# A nanobody interface with a Microvirga phospholipase A2 domain

The target is a phospholipase A2 domain-containing protein from Microvirga, and the sequence may be just one domain of it: MFHGNWCGAGDADRASPIDALDRACRAHDLCYERHGRGACLCDKAILETTATLVKSPEVPEAVRSKAATVNSLFSAALCTETAKIPR

The starting binder is a nanobody (VHH) of 124 residues: QVQLVESGGGLVQAGDSLTLSCAASGRTASIALMGWFRQHPGKEREFVASILRSGGTTYYADSVKGRFTISRDDVKNMVYLQMNSLKPEDTAVYYCAAFVLRGGSRMRRFYVYWGQGTQVTVSS

Backbone model:
Amino acid sequence: MFHGNWCGAGDADRASPIDALDRACRAHDLCYERHGRGACLCDKAILETTATLVKSPEVPEAVRSKAATVNSLFSAALCTETAKIPR
Amino acid sequence: QVQLVESGGGLVQAGDSLTLSCAASGRTASIALMGWFRQHPGKEREFVASILRSGGTTYYADSVKGRFTISRDDVKNMVYLQMNSLKPEDTAVYYCAAFVLRGGSRMRRFYVYWGQGTQVTVSS
């Protein structure tokens, strides 16, 4: 596990997220469960959230640095356009 | 799977420079990002620097910005950390990390692989 209970591979038992970055990772993991692994809409969402965290002075520097790492990782991602999801 | 081997650590004096190297082997084509982390005695592992495989975009922790430079050799599957103006507070075990954006689990997408670490000691 890279950070918290949701950021990265591992058996986190779906525990409560520990901070804002961990919440972003949870949202991304749950997005993949719903839309499929590699879905572009999920990757776009975590990119936007982590970019915001990096710029947020209220977020501890250690967390901002990890958010930048996650942002860089998904900036490099090749993602898959999912089928249209009914609303 | 990816294997990482760090080298280049050692004992140096404050103000010295040192270059760390990380050799990646195995399924290296799946690596999206590589980076360096460090662990000070009695503390948690902290981010130092990262570099994207594609495009070469870099990011640095505030504590090392301007002193450390991360670089990559794609042909050799190597990542380097040039450390200048070293301080005693840079004393740590330095770990190479590789981030892979694919995995077997539907619930998790990325995996992080760690090297064994290399000790850097900066004496005053």
């Amino acid at each position: 596990m890279f950070h918290g209970n949701w950021c990265g591979a591992g058996d986190a038992d779906r525990a409560s997220p520990i901070d804002a970055l961990d919440r972003a990772c949870r949202a991304h993991d749950l997005c993949y469960e719903r839309h499929g692994r590699g879905a572009c809409l999920c990757d776009k969402a975590i990119l936007e959230t982590t970019a915001t965290l990096v710029k947020s002075p209220e977020v501890p520097e250690a967390v901002r640095s990890k958010a930048a790492t996650v942002n860089s990782l998904f900036s490099a991602a090749l993602c898959t356009e999912t089928a249209k999801i009914p609303r | 799977q990816v294997q990482l081997v760090e080298s280049g650590g050692g004992l140096v004096q404050a103000g010295d420079s040192l270059t760390l190297s990380c050799a990646a082997s195995g399924r290296t084509a799946s690596i999206a990002l590589m980076g360096w982390f460090r662990q000070h005695p009695g503390k948690e592992r902290e981010f130092v620097a990262s570099i994207l495989r594609s495009g070469g975009t870099t990011y640095y922790a505030d504590s090392v910005k301007g002193r450390f430079t991360i670089s990559r050799d794609d042909v050799k599957n190597m990542v380097y950390l040039q450390m200048n103006s070293l301080k005693p507070e840079d004393t740590a075990v330095y770990y190479c990390a590789a981030f892979v954006l694919r995995g077997g689990s539907r619930m998790r997408r990325f995996y992080v692989y760690w090297g064994q670490g290399t000790q850097v000691t900066v004496s005053s």

The site combines a target helix carrying T69, S72, L73 and F74 with N-terminal loop residues, including F2 and C7 to A9. At the start, the binder's CDR1 and CDR2 lie against the helix, CDR3 reaches both helix and loop, and framework residues add contacts at the edges.

Residues are numbered sequentially along each chain, without an antibody numbering scheme. Every structure and outcome here comes from computation, with no laboratory measurement behind it. Each variant is built on the incumbent, the best design so far, and compared with it.

## The hydrophobic patch around target L73

The first variant, L33→F + L52→I + R109→K, has much weaker predicted binding than the starting design. In the incumbent, binder L33 rests on target S72 and L73, binder L52 rests on target S72 and A76, and binder R109 has no lasting contact. The variant has no reliable pose. A larger ring or a different branch point may fit the helix poorly, but no edit is isolated.

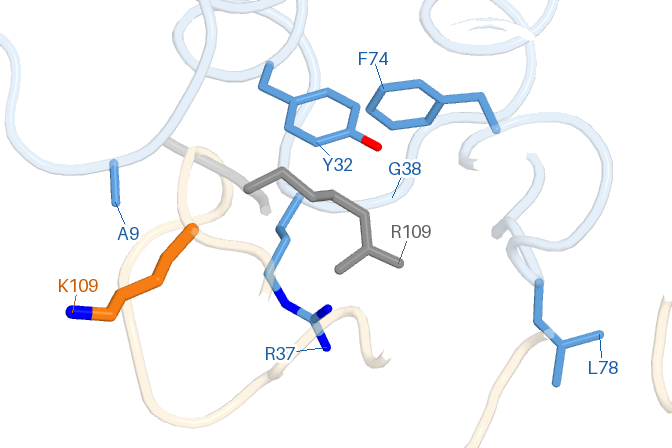
R109→K near target A9, Y32, R37 and F74, with the old side chain gray, the new one orange and target residues blue, as in all close-ups. Dashes in these pictures mark polar contacts in a single prediction; only those that persist from model to model count as bonds in the text.

Y59→H + L101→A + F110→H also makes predicted binding much weaker, and again no dependable pose emerges. The incumbent's Y59 lies on target A68, its L101 covers target L73, F74 and A77, and its F110 sits among target F2, C7, G8, L73 and F74. Shortening the leucine and introducing polar histidines plausibly removes too much hydrophobic surface.

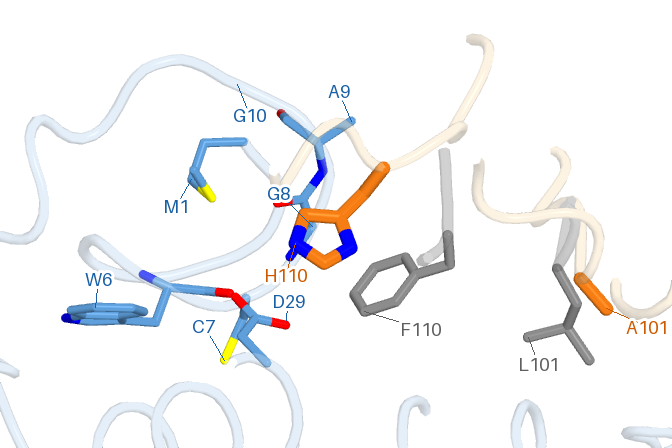
F110→H + L101→A laid onto the incumbent's pose, near target W6 to G10 and D29.

With Y59→F + L101→F + R109→K, predicted binding is weaker. The pose shifts, and binder K109 forms a salt bridge with target D29 and a hydrogen bond to the backbone of target G8. Meanwhile binder position 101 loses target A77, position 59 trades target A68 for a glancing contact with S72, and binder L33 loses target S72. The new charge pair apparently does not compensate for poorer packing.

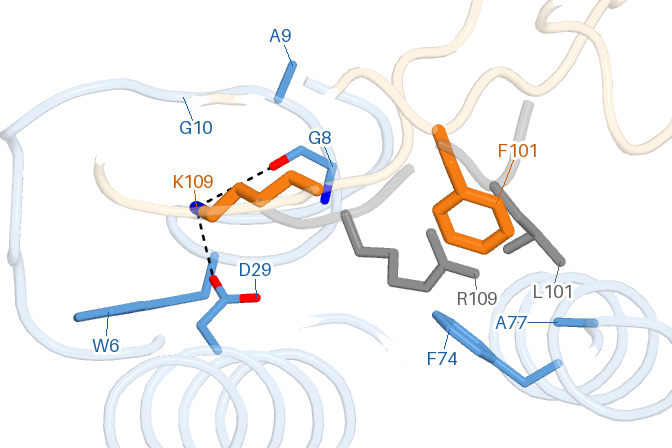
R109→K + L101→F with target G8, A9, D29, F74 and A77.

## CDR3 between target D29 and R37

G104→P + S105→T + R109→S gives stronger predicted binding and becomes the incumbent. Where the long arginine had no steady partner, binder S109 hydrogen-bonds to target H28 and D29 and nestles against H28, Y32 and F74. Binder P104 and T105 make little or no contact, but the unedited R102 gains a salt bridge with target D43, along with packing and a backbone hydrogen bond to target R37. A small residue at 109 and a stiffening proline may help the loop settle, though their contributions cannot be separated.

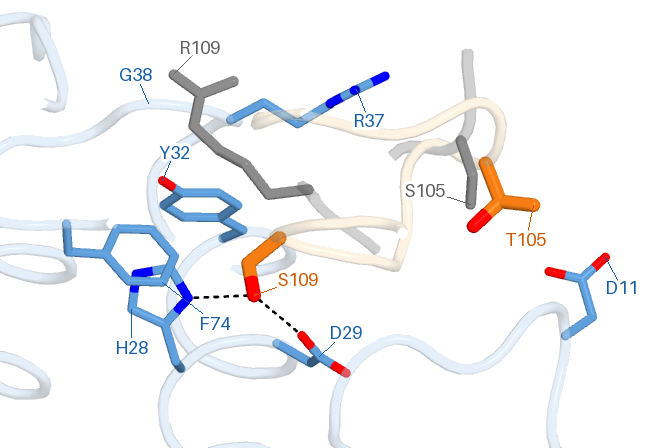
R109→S + S105→T with target D11, H28, D29, Y32, R37 and F74.

Predicted binding is much weaker with L101→I + R102→K + G103→K. Binder I101 keeps the leucine's partners, and positions 102 and 103 keep their backbone bonds to target R37. However, K102 loses the salt bridge to target D43, the packing on R37 and a hydrogen bond to the backbone of L78. Lysine retains the charge but lacks arginine's broad, flat guanidinium group, which may explain part of the loss.

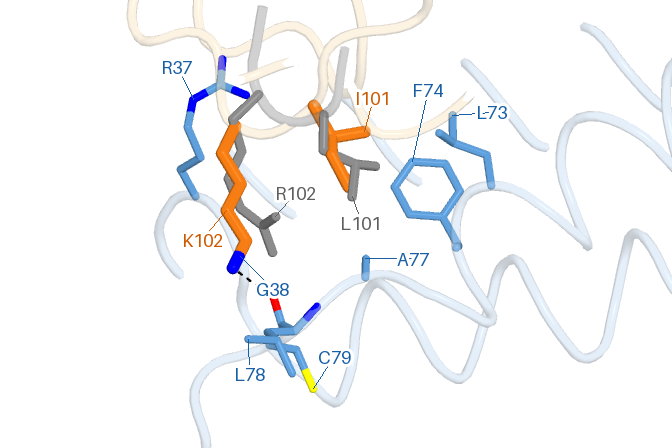
R102→K + L101→I with target R37, L73, F74, A77 and L78.

For L33→I + R102→Y + S109→F, predicted binding is again much weaker, with no trustworthy pose. Tyrosine cannot reproduce binder R102's charge pairing with target D43, and phenylalanine puts a large nonpolar ring where serine bonded to target H28 and D29. Either could be disruptive, as could the change beside target L73.

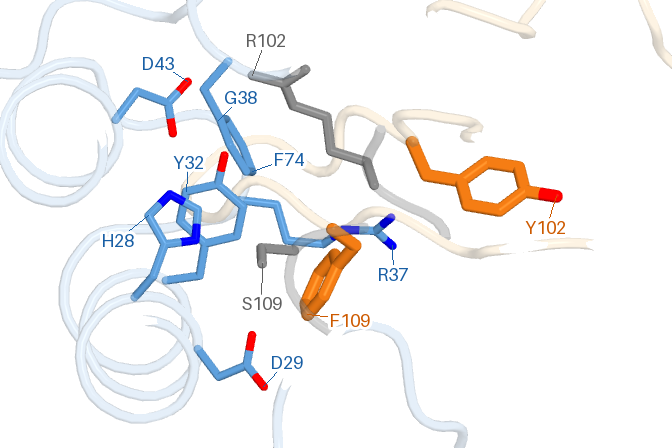
S109→F + R102→Y laid onto the incumbent's pose, near target H28, D29, Y32, R37 and D43.

## The target helix from S72 to A77

The variant L33→I + L52→S + Y111→R shows much weaker predicted binding. Binder I33 still meets target S72 and L73, and R111 lies on target A9 as the tyrosine did. Binder S52 loses only the leucine's light contacts with the helix. These small differences do not explain so large a decline.

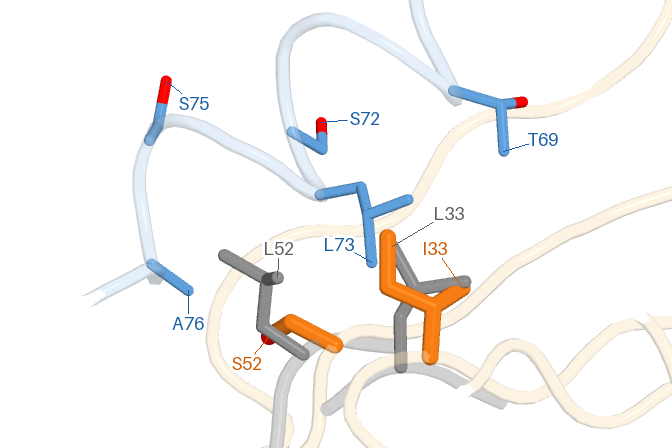
L33→I + L52→S with target T69, S72, L73, S75 and A76.

L101→I alone makes predicted binding weaker. The side chain still packs against target L73, F74 and A77, and binder R102 even gains contact with target Y32, so the contacts offer no explanation. Isoleucine branches closer to the backbone than leucine and may sit less comfortably in this version of the loop.

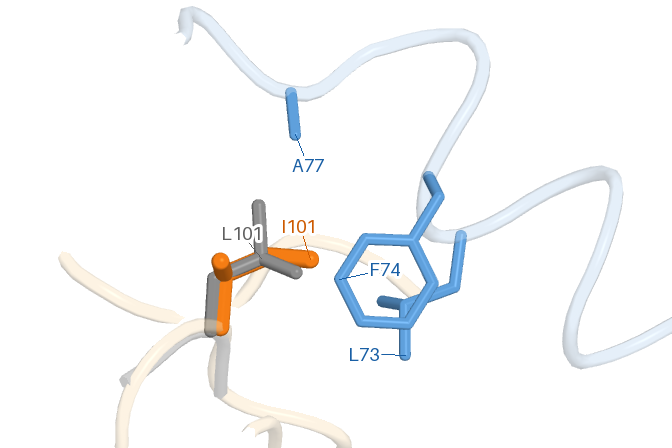
L101→I with target L73, F74 and A77.

Combining L33→Y + L52→I + R106→E leaves predicted binding much weaker and the pose unresolved. Binder R106 only grazes target R37, and an opposite charge might seem to suit that neighbor. Any benefit is hidden in a variant that also puts a bulky tyrosine against target S72 and L73 and reshapes position 52.

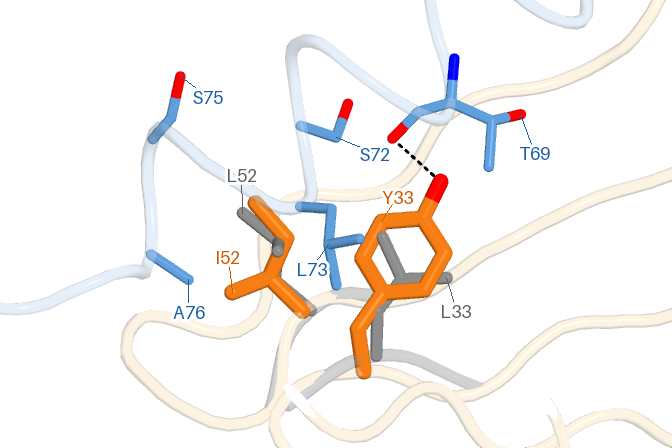
L33→Y + L52→I with target T69, S72, L73, S75 and A76.

A32→Y + L101→T + Y111→L likewise yields much weaker predicted binding. The binder's new Y32 reaches target A76 and A77, where alanine merely brushed L73, and binder L111 stays on target A9. But binder T101 keeps only target L73, giving up F74 and A77, and binder S109 loses target Y32. The smaller, more polar threonine probably covers the hydrophobic patch less well.

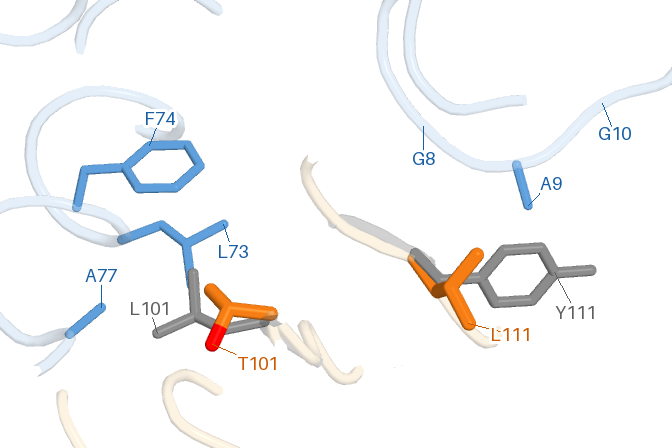
L101→T + Y111→L with target G8 to G10, L73, F74 and A77.

Under L52→M + S109→R + F110→R, predicted binding is much weaker and no convincing complex forms. The edits remove binder S109's side-chain bonds to target H28 and D29 and place a charge where F110 lay among target F2, L73 and F74. Burying arginine there is likely to be costly, although the three edits are not separated.

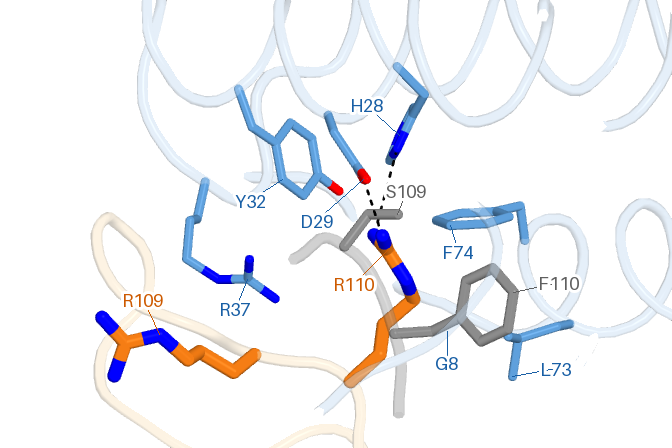
F110→R + S109→R with target G8, H28, D29, L73 and F74.

## CDR3 along target G10 and R37

L101→I + M107→T + R108→G produces stronger predicted binding, and all three edits pass into the new incumbent. Binder M107 lay on target E33, whereas T107 packs on target G10 and hydrogen-bonds to its backbone. Binder position 108 gives up a salt bridge with target D29 and its contacts with A9. The backbones of binder R106, T107 and G108 now all bond to target R37, while G103 loses that bond.

Binder R102 also gains target Y32 as S109 loses it, and position 101 loses target F74. Since L101→I alone weakened predicted binding, the gain probably comes from the other two edits, whose smaller side chains may let the backbone wrap around target R37.

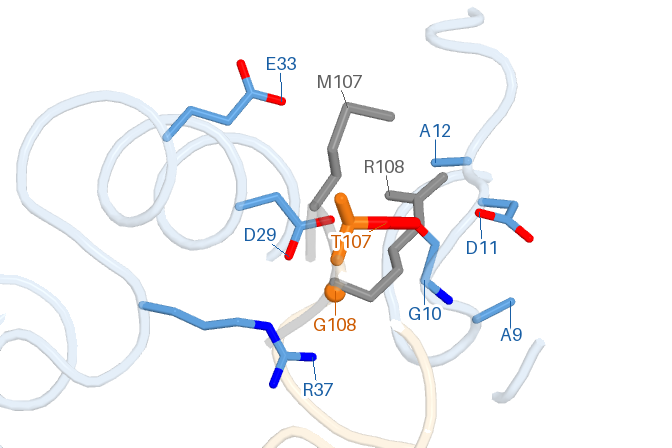
R108→G + M107→T with target A9, G10, D29, E33 and R37.

The single edit G103→L results in weaker predicted binding. Binder L103 forms a backbone bond to target R37, which the glycine only skimmed, and binder L52 and I101 gain packing on the target helix. Yet binder T107 and G108 lose their bonds to target R37, and R102 stops packing on it. Glycine's flexibility may be what lets the rest of the loop engage this arginine.

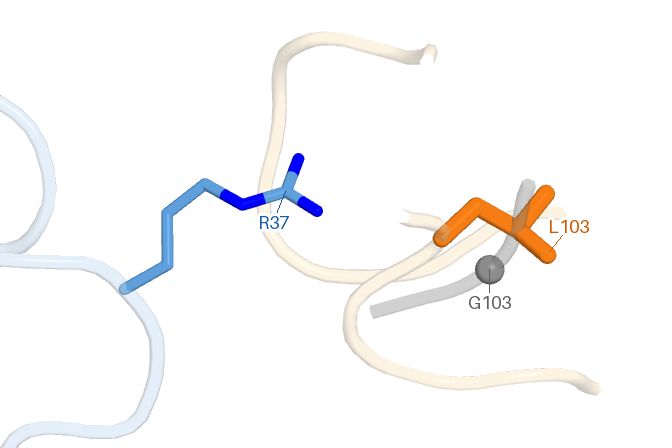
G103→L beside target R37.

## The pocket by target H28, D29 and F74

S109→T adds just one methyl group, yet predicted binding is much weaker. Binder T109 keeps a hydrogen bond to target D29 and packs against H28, D29 and Y32. It loses serine's hydrogen bond to target H28, its backbone bond to D29 and its contact with F74. The pocket seems too tight for a branched side chain.

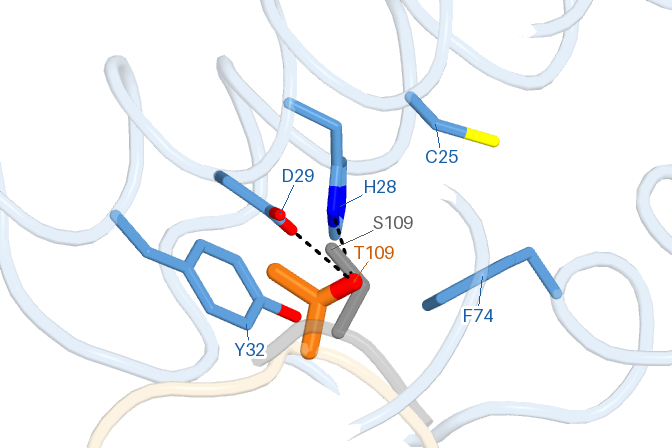
S109→T with target C25, H28, D29, Y32 and F74.

With S109→G, predicted binding is stronger, and the variant takes over as incumbent. Binder G109 retains only the backbone bond to target D29, shedding serine's side-chain bonds and packing. Fewer contacts cannot themselves explain the gain. Together with the threonine result, it suggests that room and backbone freedom matter more here than a hydroxyl group.

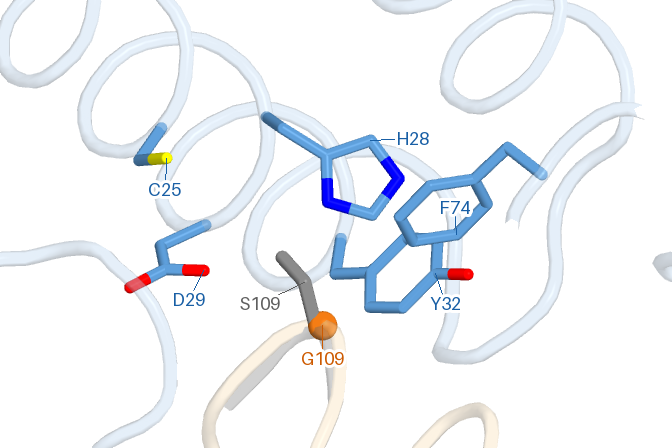
S109→G with target C25, H28, D29, Y32 and F74.

Predicted binding becomes much weaker with L52→P + G103→T + G108→L. Binder L108 rests on target D29 in place of glycine's backbone bond to R37, and P52 only grazes target A76. Binder T103 gains a backbone bond to target R37 and I101 regains F74, but R102 loses its own backbone bond to R37 and its hold on target Y32. Replacing two glycines may distort the loop, though the proline could also contribute.

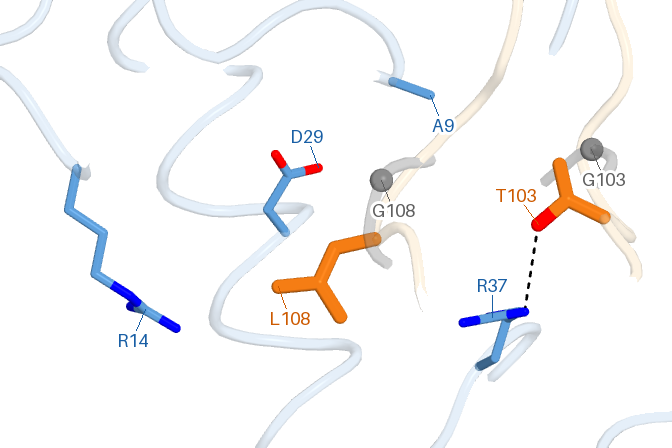
G108→L + G103→T with target A9, R14, D29 and R37.

F110→W on its own makes predicted binding much weaker. Tryptophan keeps most of the phenylalanine's partners and adds a backbone bond with target A9, but loses target V70. Binder G109 loses its bond to target D29, and binder R102 loses its packing on target Y32 and backbone bond to R37. The larger ring appears to push neighboring parts of CDR3 out of place.

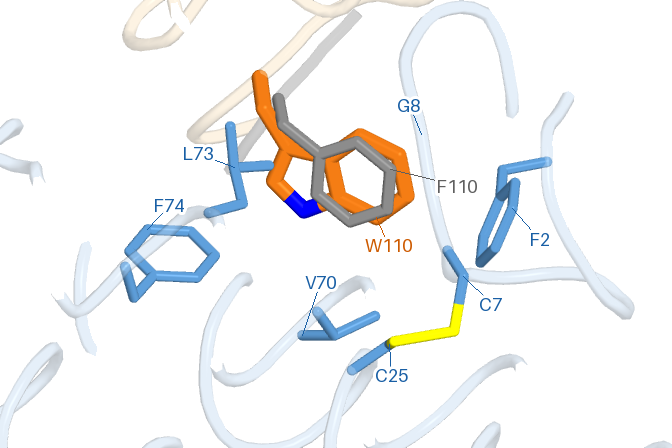
F110→W with target F2, C7, G8, V70, L73 and F74.

## The whole interface

The best design carries L101→I + G104→P + S105→T + M107→T + R108→G + R109→G. It has a confidently modelled interface and much stronger predicted binding than the start.

Its sequence is: QVQLVESGGGLVQAGDSLTLSCAASGRTASIALMGWFRQHPGKEREFVASILRSGGTTYYADSVKGRFTISRDDVKNMVYLQMNSLKPEDTAVYYCAAFVIRGPTRTGGFYVYWGQGTQVTVSS

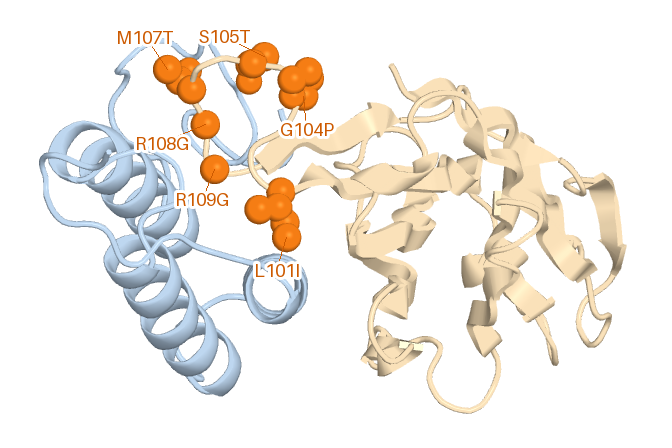
The final complex, with the target pale blue, the binder pale orange and side chains that differ from the start as orange spheres.

The predictions favor a hydrophobic core of closely matched size. Binder F110 fills the space among target F2, V70, L73 and F74, where even tryptophan is a poor substitute. Position 101 appears to suit leucine or isoleucine against target L73 and A77. Every variant altering binder L33 or L52 has weaker predicted binding, although neither is edited alone. Binder F37, F99, V112 and W114 pack on target F2 and remain untested, as does the like-charge pairing of binder D62 with target E61.

On the polar side, the predictions favor arginine at binder position 102, which reaches target Y32, R37, D43 and L78. They also favor a compact loop with glycine at 103 and 109 and, on less direct evidence, threonine at 107 and glycine at 108. This arrangement offers backbone hydrogen bonds to target R37 and D29. The changes to avoid are added bulk at those glycines, polar or charged replacements in the hydrophobic core, and new contacts gained at the expense of the loop's fit around target R37.